# Editing a minibinder against a CENP-V/GFA domain protein

The binder covered a surface of a Sphingomonadales CENP-V/GFA domain-containing protein made up of a helix near the C-terminus, hydrophobic side chains from neighbouring strands, and a rim of loops bearing polar and charged groups. All structures and binding effects described here were inferred by computation, not observed.

Target sequence: MPTTITGGCRCGQLRYRFEQDGPLLNYCCHCIDCQKSTASAFADQVIVSTDALTLTGRNMTFSTERPSGGTTINRHCPDCFSRVCNANTVYPAMTIVRGGTLDDPSGLEPFAHMWSSRKRSWIAIDHGVPTFPESPDPAEFMRLAMARRAG

Starting design, a 90-residue minibinder: HRDADDYDDEIDDIFRELPPSSADIMAKYSRDELLEILARLIRRFSRKGDLAELLYEELKGLGPEQLIFYMFFLALFYHLSNDHPDERRR

A model of the two together, with the target as the first chain:
């Protein structure tokens, strides 16, 4: 039976919900770009099927074109500027939710960390959690996500 | 000089041929066809020659929505690994 997960922006105007079976699929990216975009030590990235995600409230978009193709679409609350999620036109069936915007963050147990070569030295990664110095091989990353969901 | 350039072209061709939405993909392909496409993608990505075979029994148990989810999962991380912003910061 799927679980309903909810979250939203800092001011509460932009909200989302999504359905999922099993644990959250989230990973942490420690790259500098993620540090800058979150103004924090890393991004906690929750992988969600776009069809499962419902947004309510007003949102504004900020789009960037990627050198490799496609357009990244970031969705923000126009009132408080919180970014809640992003997607890309190359993989439209998948949306990345910012884990820090969940109402209940207790399920944020990452299945992996990437770009640990840029990790702030004061962040400890739990023993046994797969960790990659840079971007992982995509098939290996998928294997880890499947293992998380298989339980 | 990268030997990976040749397999990247085949992977790009596979993703270029997929319809852009889950509904269109499910209208075009049976579950067994989706399984074969996903297995091809895994073989092309993996430096380990048997990863697709290792995962195949688990993949056989997935419905078409889950197979499509993992195809786009691969697209996301393929795209990210080939065009990561921090590789340009050095």
């Amino acid at each position: 039976m799927p679980t309903t997960i909810t979250g939203g922006c800092r001011c509460g105007q932009l909200r989302y919900r999504f359905e999922q079976d099993g644990p959250l699929l989230n990973y942490c990216c420690h790259c500098i770009d993620c540090q800058k975009s979150t103004a924090s030590a890393f991004a906690d990235q929750v992988i969600v099927s776009t069809d499962a995600l419902t947004l309510t409230g007003r949102n504004m978009t900020f789009s960037t074109e990627r050198p490799s193709g496609g357009t990244t679409i970031n969705r923000h609350c126009p009132d408080c500027f919180s970014r809640v999620c992003n997607a890309n036109t190359v993989y439209p069936a998948m949306t990345i939710v910012r884990g820090g915007t969940l109402d209940d963050p207790s399920g944020l147990e990452p299945f992996a960390h990437m770009w640990s070569s840029r990790k702030r030295s004061w962040i400890a990664i739990d023993h046994g959690v797969p960790t990659f110095p840079e971007s992982p091989d995509p098939a290996e990353f998928m294997r880890l996500a499947m293992a998380r969901r298989a339980g | 000089h990268r030997d990976a350039d040749d397999y990247d072209d085949e992977i790009d061709d596979i993703f270029r041929e997929l319809p852009p939405s889950s509904a269109d993909i499910m209208a075009k392909y049976s579950r067994d066809e989706l399984l074969e496409i996903l297995a091809r993608l895994i073989r092309r990505f993996s430096r380990k020659g048997d990863l697709a075979e290792l995962l195949y029994e688990e993949l056989k148990g997935l419905g078409p929505e889950q197979l499509i989810f993992y195809m786009f999962f691969l697209a996301l991380f393929y795209h990210l690994s080939n065009d990561h912003p921090d590789e340009r910061r050095r």

At the start, the binder's helix 5 lay against the target's strands and its P138–M146 stretch, which binder helices 3 and 4 also touched. The binder's tail reached the target's C31–D33, R66–S68, W115 and R118. Every edit below refers to a binder position.

## Round 1: P20A, F45V, Y70F

Together, P20A, F45V and Y70F left predicted binding about unchanged. Loop position 20 had hardly touched the target. In helix 3, the smaller V45 gave up the packing on target P138, while in helix 5, F70 kept target M142 and M146 and added A145. Losses and gains may have offset each other. The starting sequence remained the working design.

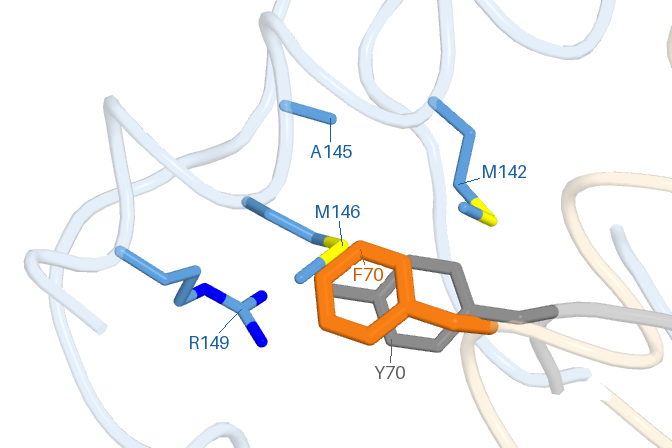
Y70F near target M142, A145, M146 and R149, with the old side chain gray, the new one orange and target residues blue. Throughout, dashed lines are the polar contacts of just the one model drawn; the discussion ignores those that don't recur across predictions.

## Round 2: S81D

In predicted binding, S81D was a step backward and was dropped. In helix 5, serine had grazed target S135, P136 and P138. Aspartate rested against S135, but the binder's tail lost contacts with target C31–D33. A bulkier, charged group may have fitted poorly beside this proline-rich loop.

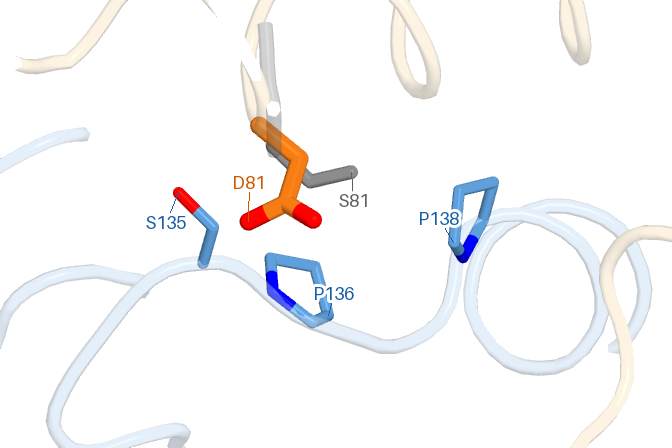
S81D beside target S135, P136 and P138.

## Round 3: M26E

The M26E variant was predicted to bind about as tightly as the working design and was not kept. Neither side chain at this helix 2 position made lasting target contact, which probably explains why the added charge mattered little.

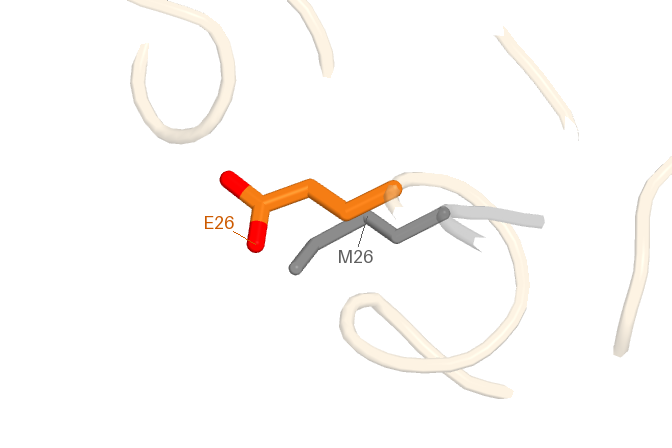
M26E, with no target residue near enough to draw.

## Round 4: F77I

F77I was computed to be unfavorable for binding and was set aside. From helix 5, phenylalanine had reached target Y27, I47, M114, P138 and F141. Isoleucine retained only P138 and F141, suggesting that a shorter, branched side chain could not span this hydrophobic recess.

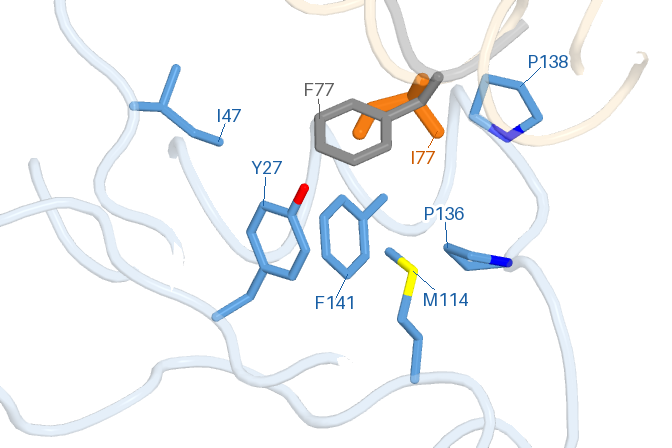
F77I among target Y27, I47, M114, P136, P138 and F141.

## Round 5: D86A

After D86A, modelled binding moved neither up nor down, and the working design stood. The tail aspartate had touched target C31, I32 and W115, hydrogen-bonded to the backbone of I32 and D33, and formed a salt bridge with R118. Alanine lost all of this. Such exposed polar contacts may barely repay the cost of displacing water.

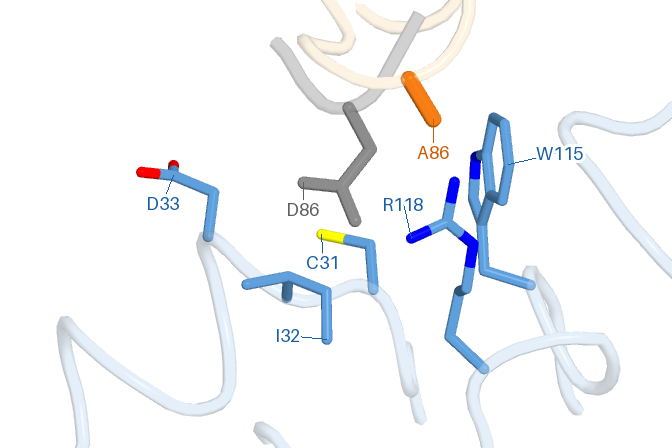
D86A near target C31, I32, D33, W115 and R118.

## Round 6: L55Y, E58N, F73L

Combining L55Y, E58N and F73L sharply diminished predicted binding, so none was kept. In helix 4, Y55 kept target R143 and added a hydrogen bond to the backbone of A139, while position 58 still only brushed M146. In helix 5, L73 touched target I47 and M94 but lost the phenylalanine's contacts with F141, M142 and A145. That was a plausible cause, though this round did not isolate it.

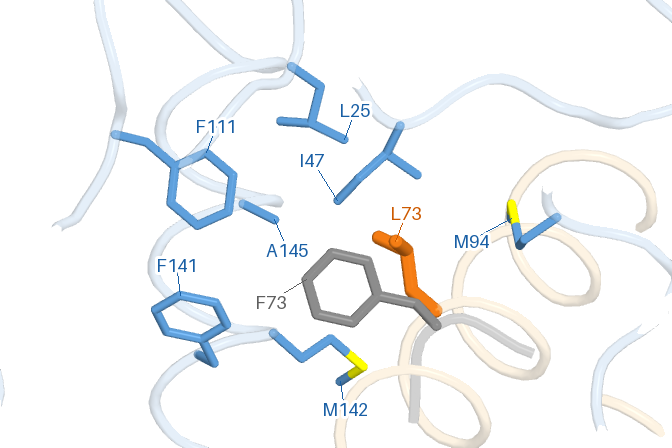
F73L among target L25, I47, M94, F111, F141, M142 and A145.

## Round 7: I42M, S81I, E87N

The set I42M, S81I and E87N was a predicted loss and was discarded. M42 in helix 3 kept target M142. N87 in the tail kept target W115 and removed a negative charge near E134. I81 settled against target S135, as aspartate had, so crowding there was a possible but unisolated explanation.

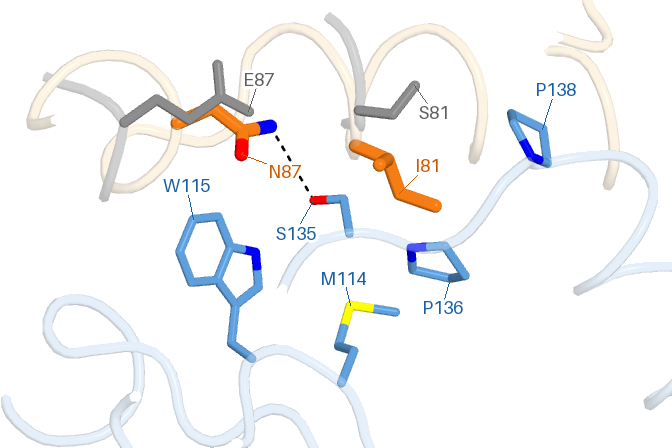
S81I and E87N near target M114, W115, S135, P136 and P138.

## Round 8: A75G

The A75G variant was predicted to bind more tightly and became the working design. Both residues at this helix 5 position only skimmed target Y91. Elsewhere, binder F15 gained contact with Y91, S46 hydrogen-bonded to target D137, and K48 came to rest on D137. Glycine usually destabilizes a helix, but losing the methyl group may have let the binder seat differently.

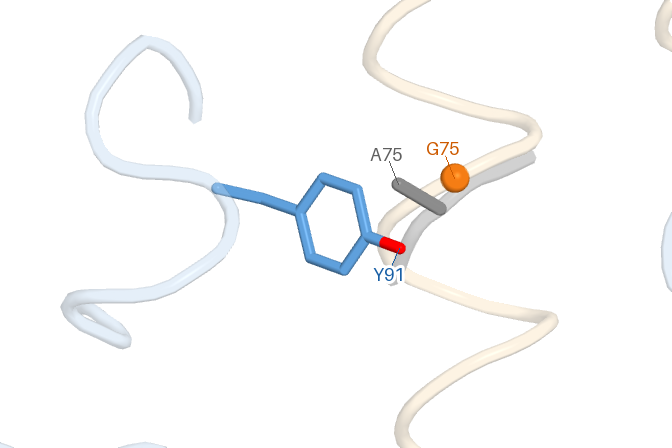
A75G beside target Y91.

## Round 9: F73A, G75D, R88Y

F73A, G75D and R88Y were jointly neutral for computed binding and were not adopted. A73 lost nearly all of the phenylalanine's hydrophobic contacts, and D75 only grazed target V90 and Y91. In the tail, Y88 packed against target D33, R66 and P67, while binder L76 and F77 picked up target I47 and M142, respectively. These gains may have compensated for the missing ring.

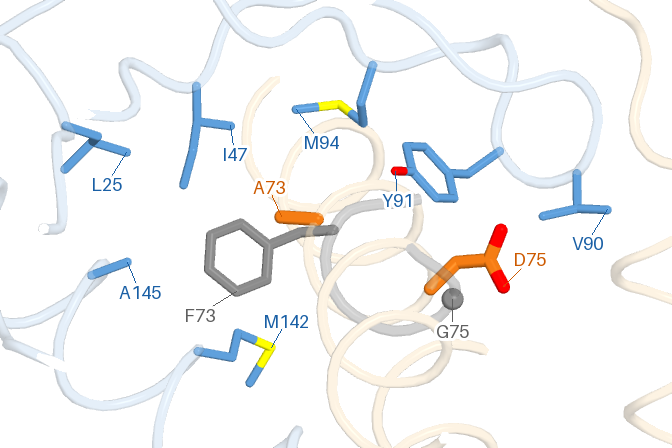
F73A and G75D near target L25, I47, V90, Y91, M94, M142 and A145.

## Round 10: F73L

With F73L alone, modelled binding fell steeply, and phenylalanine stayed. Leucine held target I47 but lost M94, F141, M142 and A145, and binder S46 and K48 let go of target D137. The ring appeared to bridge the target's strands and helix in a way leucine could not. Size alone was no explanation, since alanine had been tolerated in round 9, albeit with other edits.

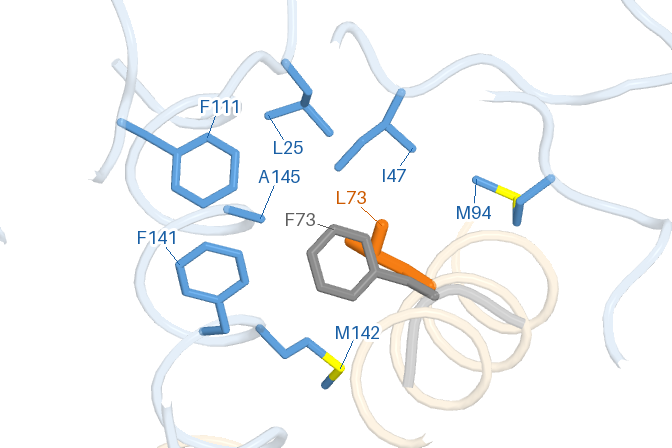
F73L among target L25, I47, M94, F111, F141, M142 and A145.

## Round 11: L59F, D86T, R89A

L59F, D86T and R89A together diminished predicted binding and were rejected. F59 in helix 4 added target M142 to its contact with M146. In the tail, T86 lost the aspartate's network, including the salt bridge to target R118, and A89 lost target I32. Because D86A had been neutral, that network was not an obvious culprit, and the cause stayed unresolved.

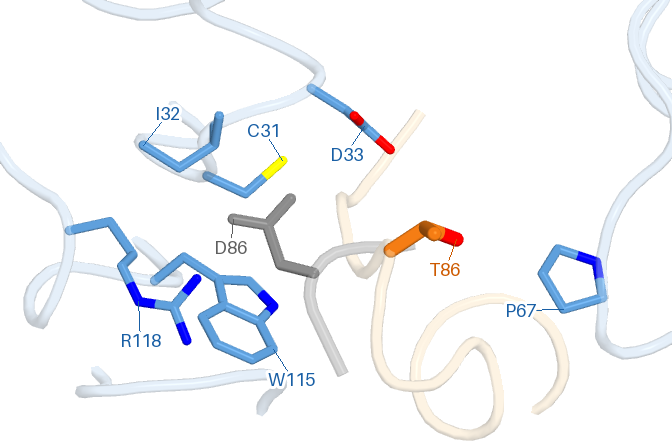
D86T near target C31, I32, D33, P67, W115 and R118.

## Round 12: L38P, L55I, D86E

The combination of L38P, L55I and D86E was a large step backward in predicted binding and was abandoned. I55 kept target R143 and added A139, and E86 preserved the salt bridge to target R118. P38 lost only a glancing contact with target M142, but proline tends to disrupt helices. Binder residues 46–48, just beyond helix 3, all lost target D137, consistent with a distorted helix but not proof of one.

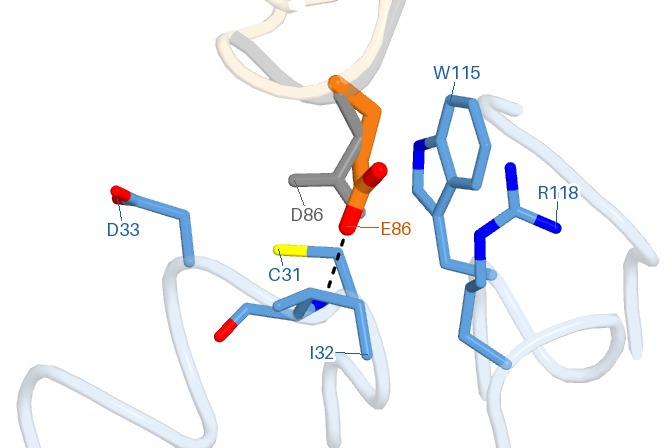
D86E near target C31, I32, D33, W115 and R118.

## Round 13: F45G, L51H, R90T

The variant with F45G, L51H and R90T was expected to bind less tightly and was not kept. G45 lost a faint contact with target P138. H51 in helix 4 gave up the leucine's packing on target A139 and E140, and T90 in the tail lost a salt bridge to target E134. Any of these could have contributed.

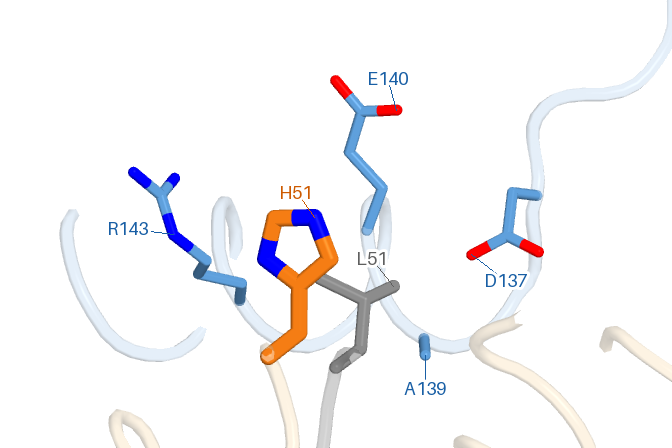
L51H near target D137, A139, E140 and R143.

## Round 14: E58D, L74R, R89K

E58D, L74R and R89K proved strongly unfavorable for modelled binding and were dropped. D58 gained a salt bridge to target R143, and K89 lost target I32. In helix 5, leucine had nestled against target P138, A139 and M142, whereas R74 left that patch and only brushed V90 and Y91. Putting a charge at this nonpolar site seemed the likeliest cause, though it was not tested alone.

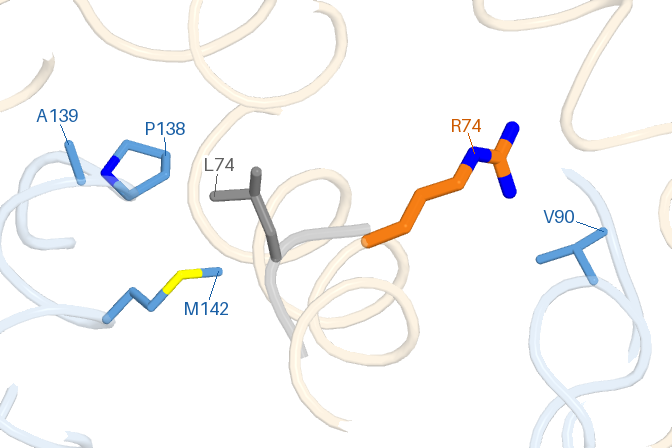
L74R near target V90, P138, A139 and M142.

## Round 15: E17S, L51M, N82Q

After E17S, L51M and N82Q, computed binding moved upward, and all three entered the working design. Positions 17 in helix 1 and 82 in helix 5 had no persistent target contact before or after. M51 kept target A139 but left E140, which formed a salt bridge with binder K48. Flexible methionine may have made room for that pairing, but no edit could be credited individually.

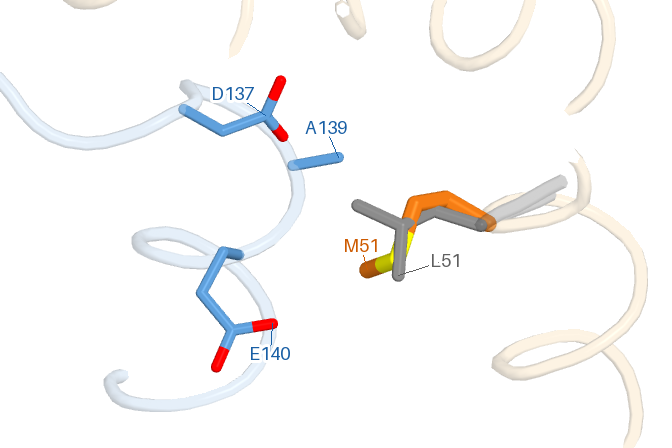
L51M near target D137, A139 and E140.

## Round 16: Q66D

Predicted binding was essentially unaffected by Q66D, which was not retained. Despite lying in helix 5, this binder position made no stable target contact as either residue, so the new charge apparently had little to act on.

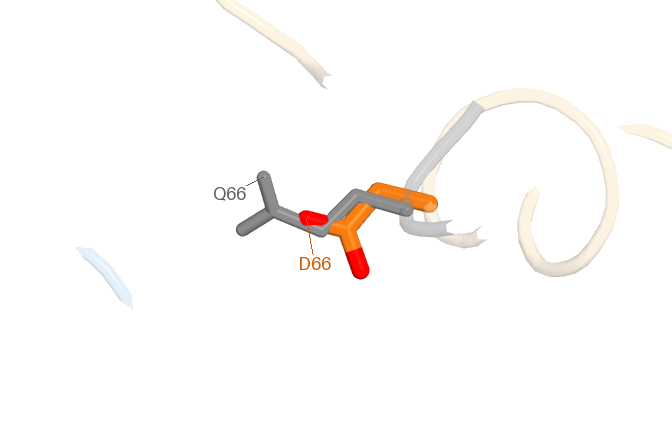
Q66D, with no target residue near enough to draw.

## Round 17: L55V

L55V was neither a gain nor a loss in modelled binding, and leucine stayed. Valine preserved the contact with target R143, suggesting that a smaller aliphatic side chain sufficed at this helix 4 position. A new salt bridge between binder E58 and R143 brought no net benefit.

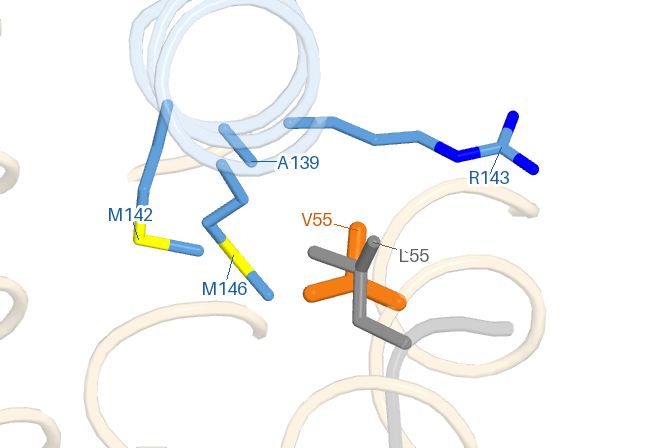
L55V near target A139, M142, R143 and M146.

## Round 18: F15V

The F15V variant was predicted to bind about as well as the working design and was not adopted. Valine in helix 1 lost the ring's contact with target Y91. That contact, gained in round 8, therefore seemed dispensable.

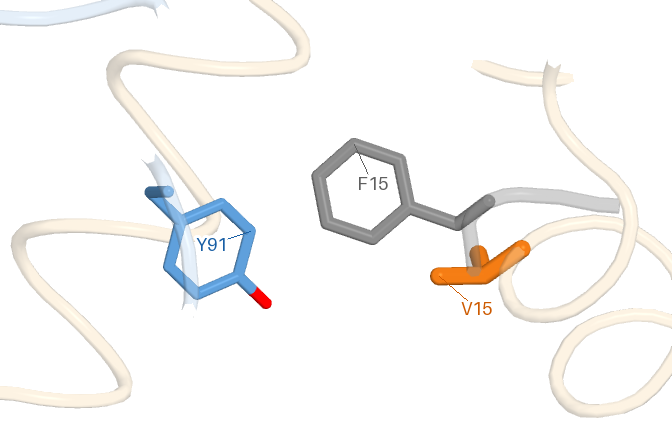
F15V beside target Y91.

## The final design

The best design came from round 15 and carried E17S, L51M, A75G and N82Q. It was predicted to bind better than the start, with a confidently modelled interface.

Final sequence: HRDADDYDDEIDDIFRSLPPSSADIMAKYSRDELLEILARLIRRFSRKGDMAELLYEELKGLGPEQLIFYMFFLGLFYHLSQDHPDERRR

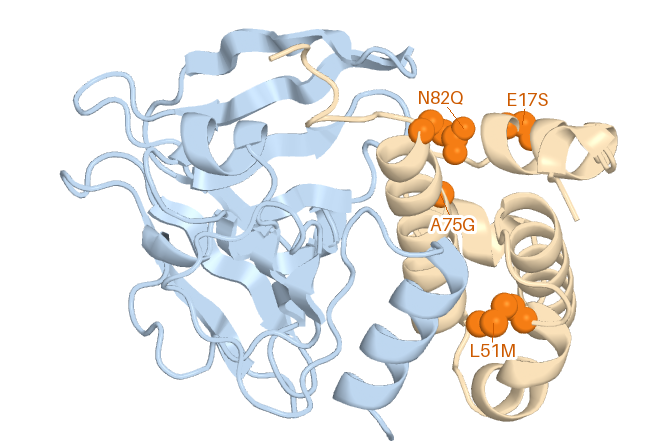
The final complex, with the target pale blue, the binder pale orange and side chains that differ from the start as orange spheres.

## What this target wants from a binder

The predictions favored a hydrophobic face on binder helix 5. The clearest evidence was for phenylalanine at 73, against target I47, F141, M142 and A145, and at 77, against target Y27, I47 and F141. Leucine at 73 and isoleucine at 77 were each poor substitutes. Binder L74 on target P138, A139 and M142 also appeared important, and F69, Y70, F72 and L76 completed the face.

Beside this core, the predictions favored glycine over alanine at binder position 75 and a small serine at 81. Nonpolar side chains at 51 and 55 suited the target's helix. The improved designs also placed binder S46 and K48 against target D137, with K48 ultimately pairing with E140.

Aspartate at binder position 81 was best avoided, as were, on evidence from combined edits, arginine at 74 and proline in helix 3. Positions 15, 26 and 66 tolerated the changes tried, and even the well-connected D86 could become alanine with little predicted cost.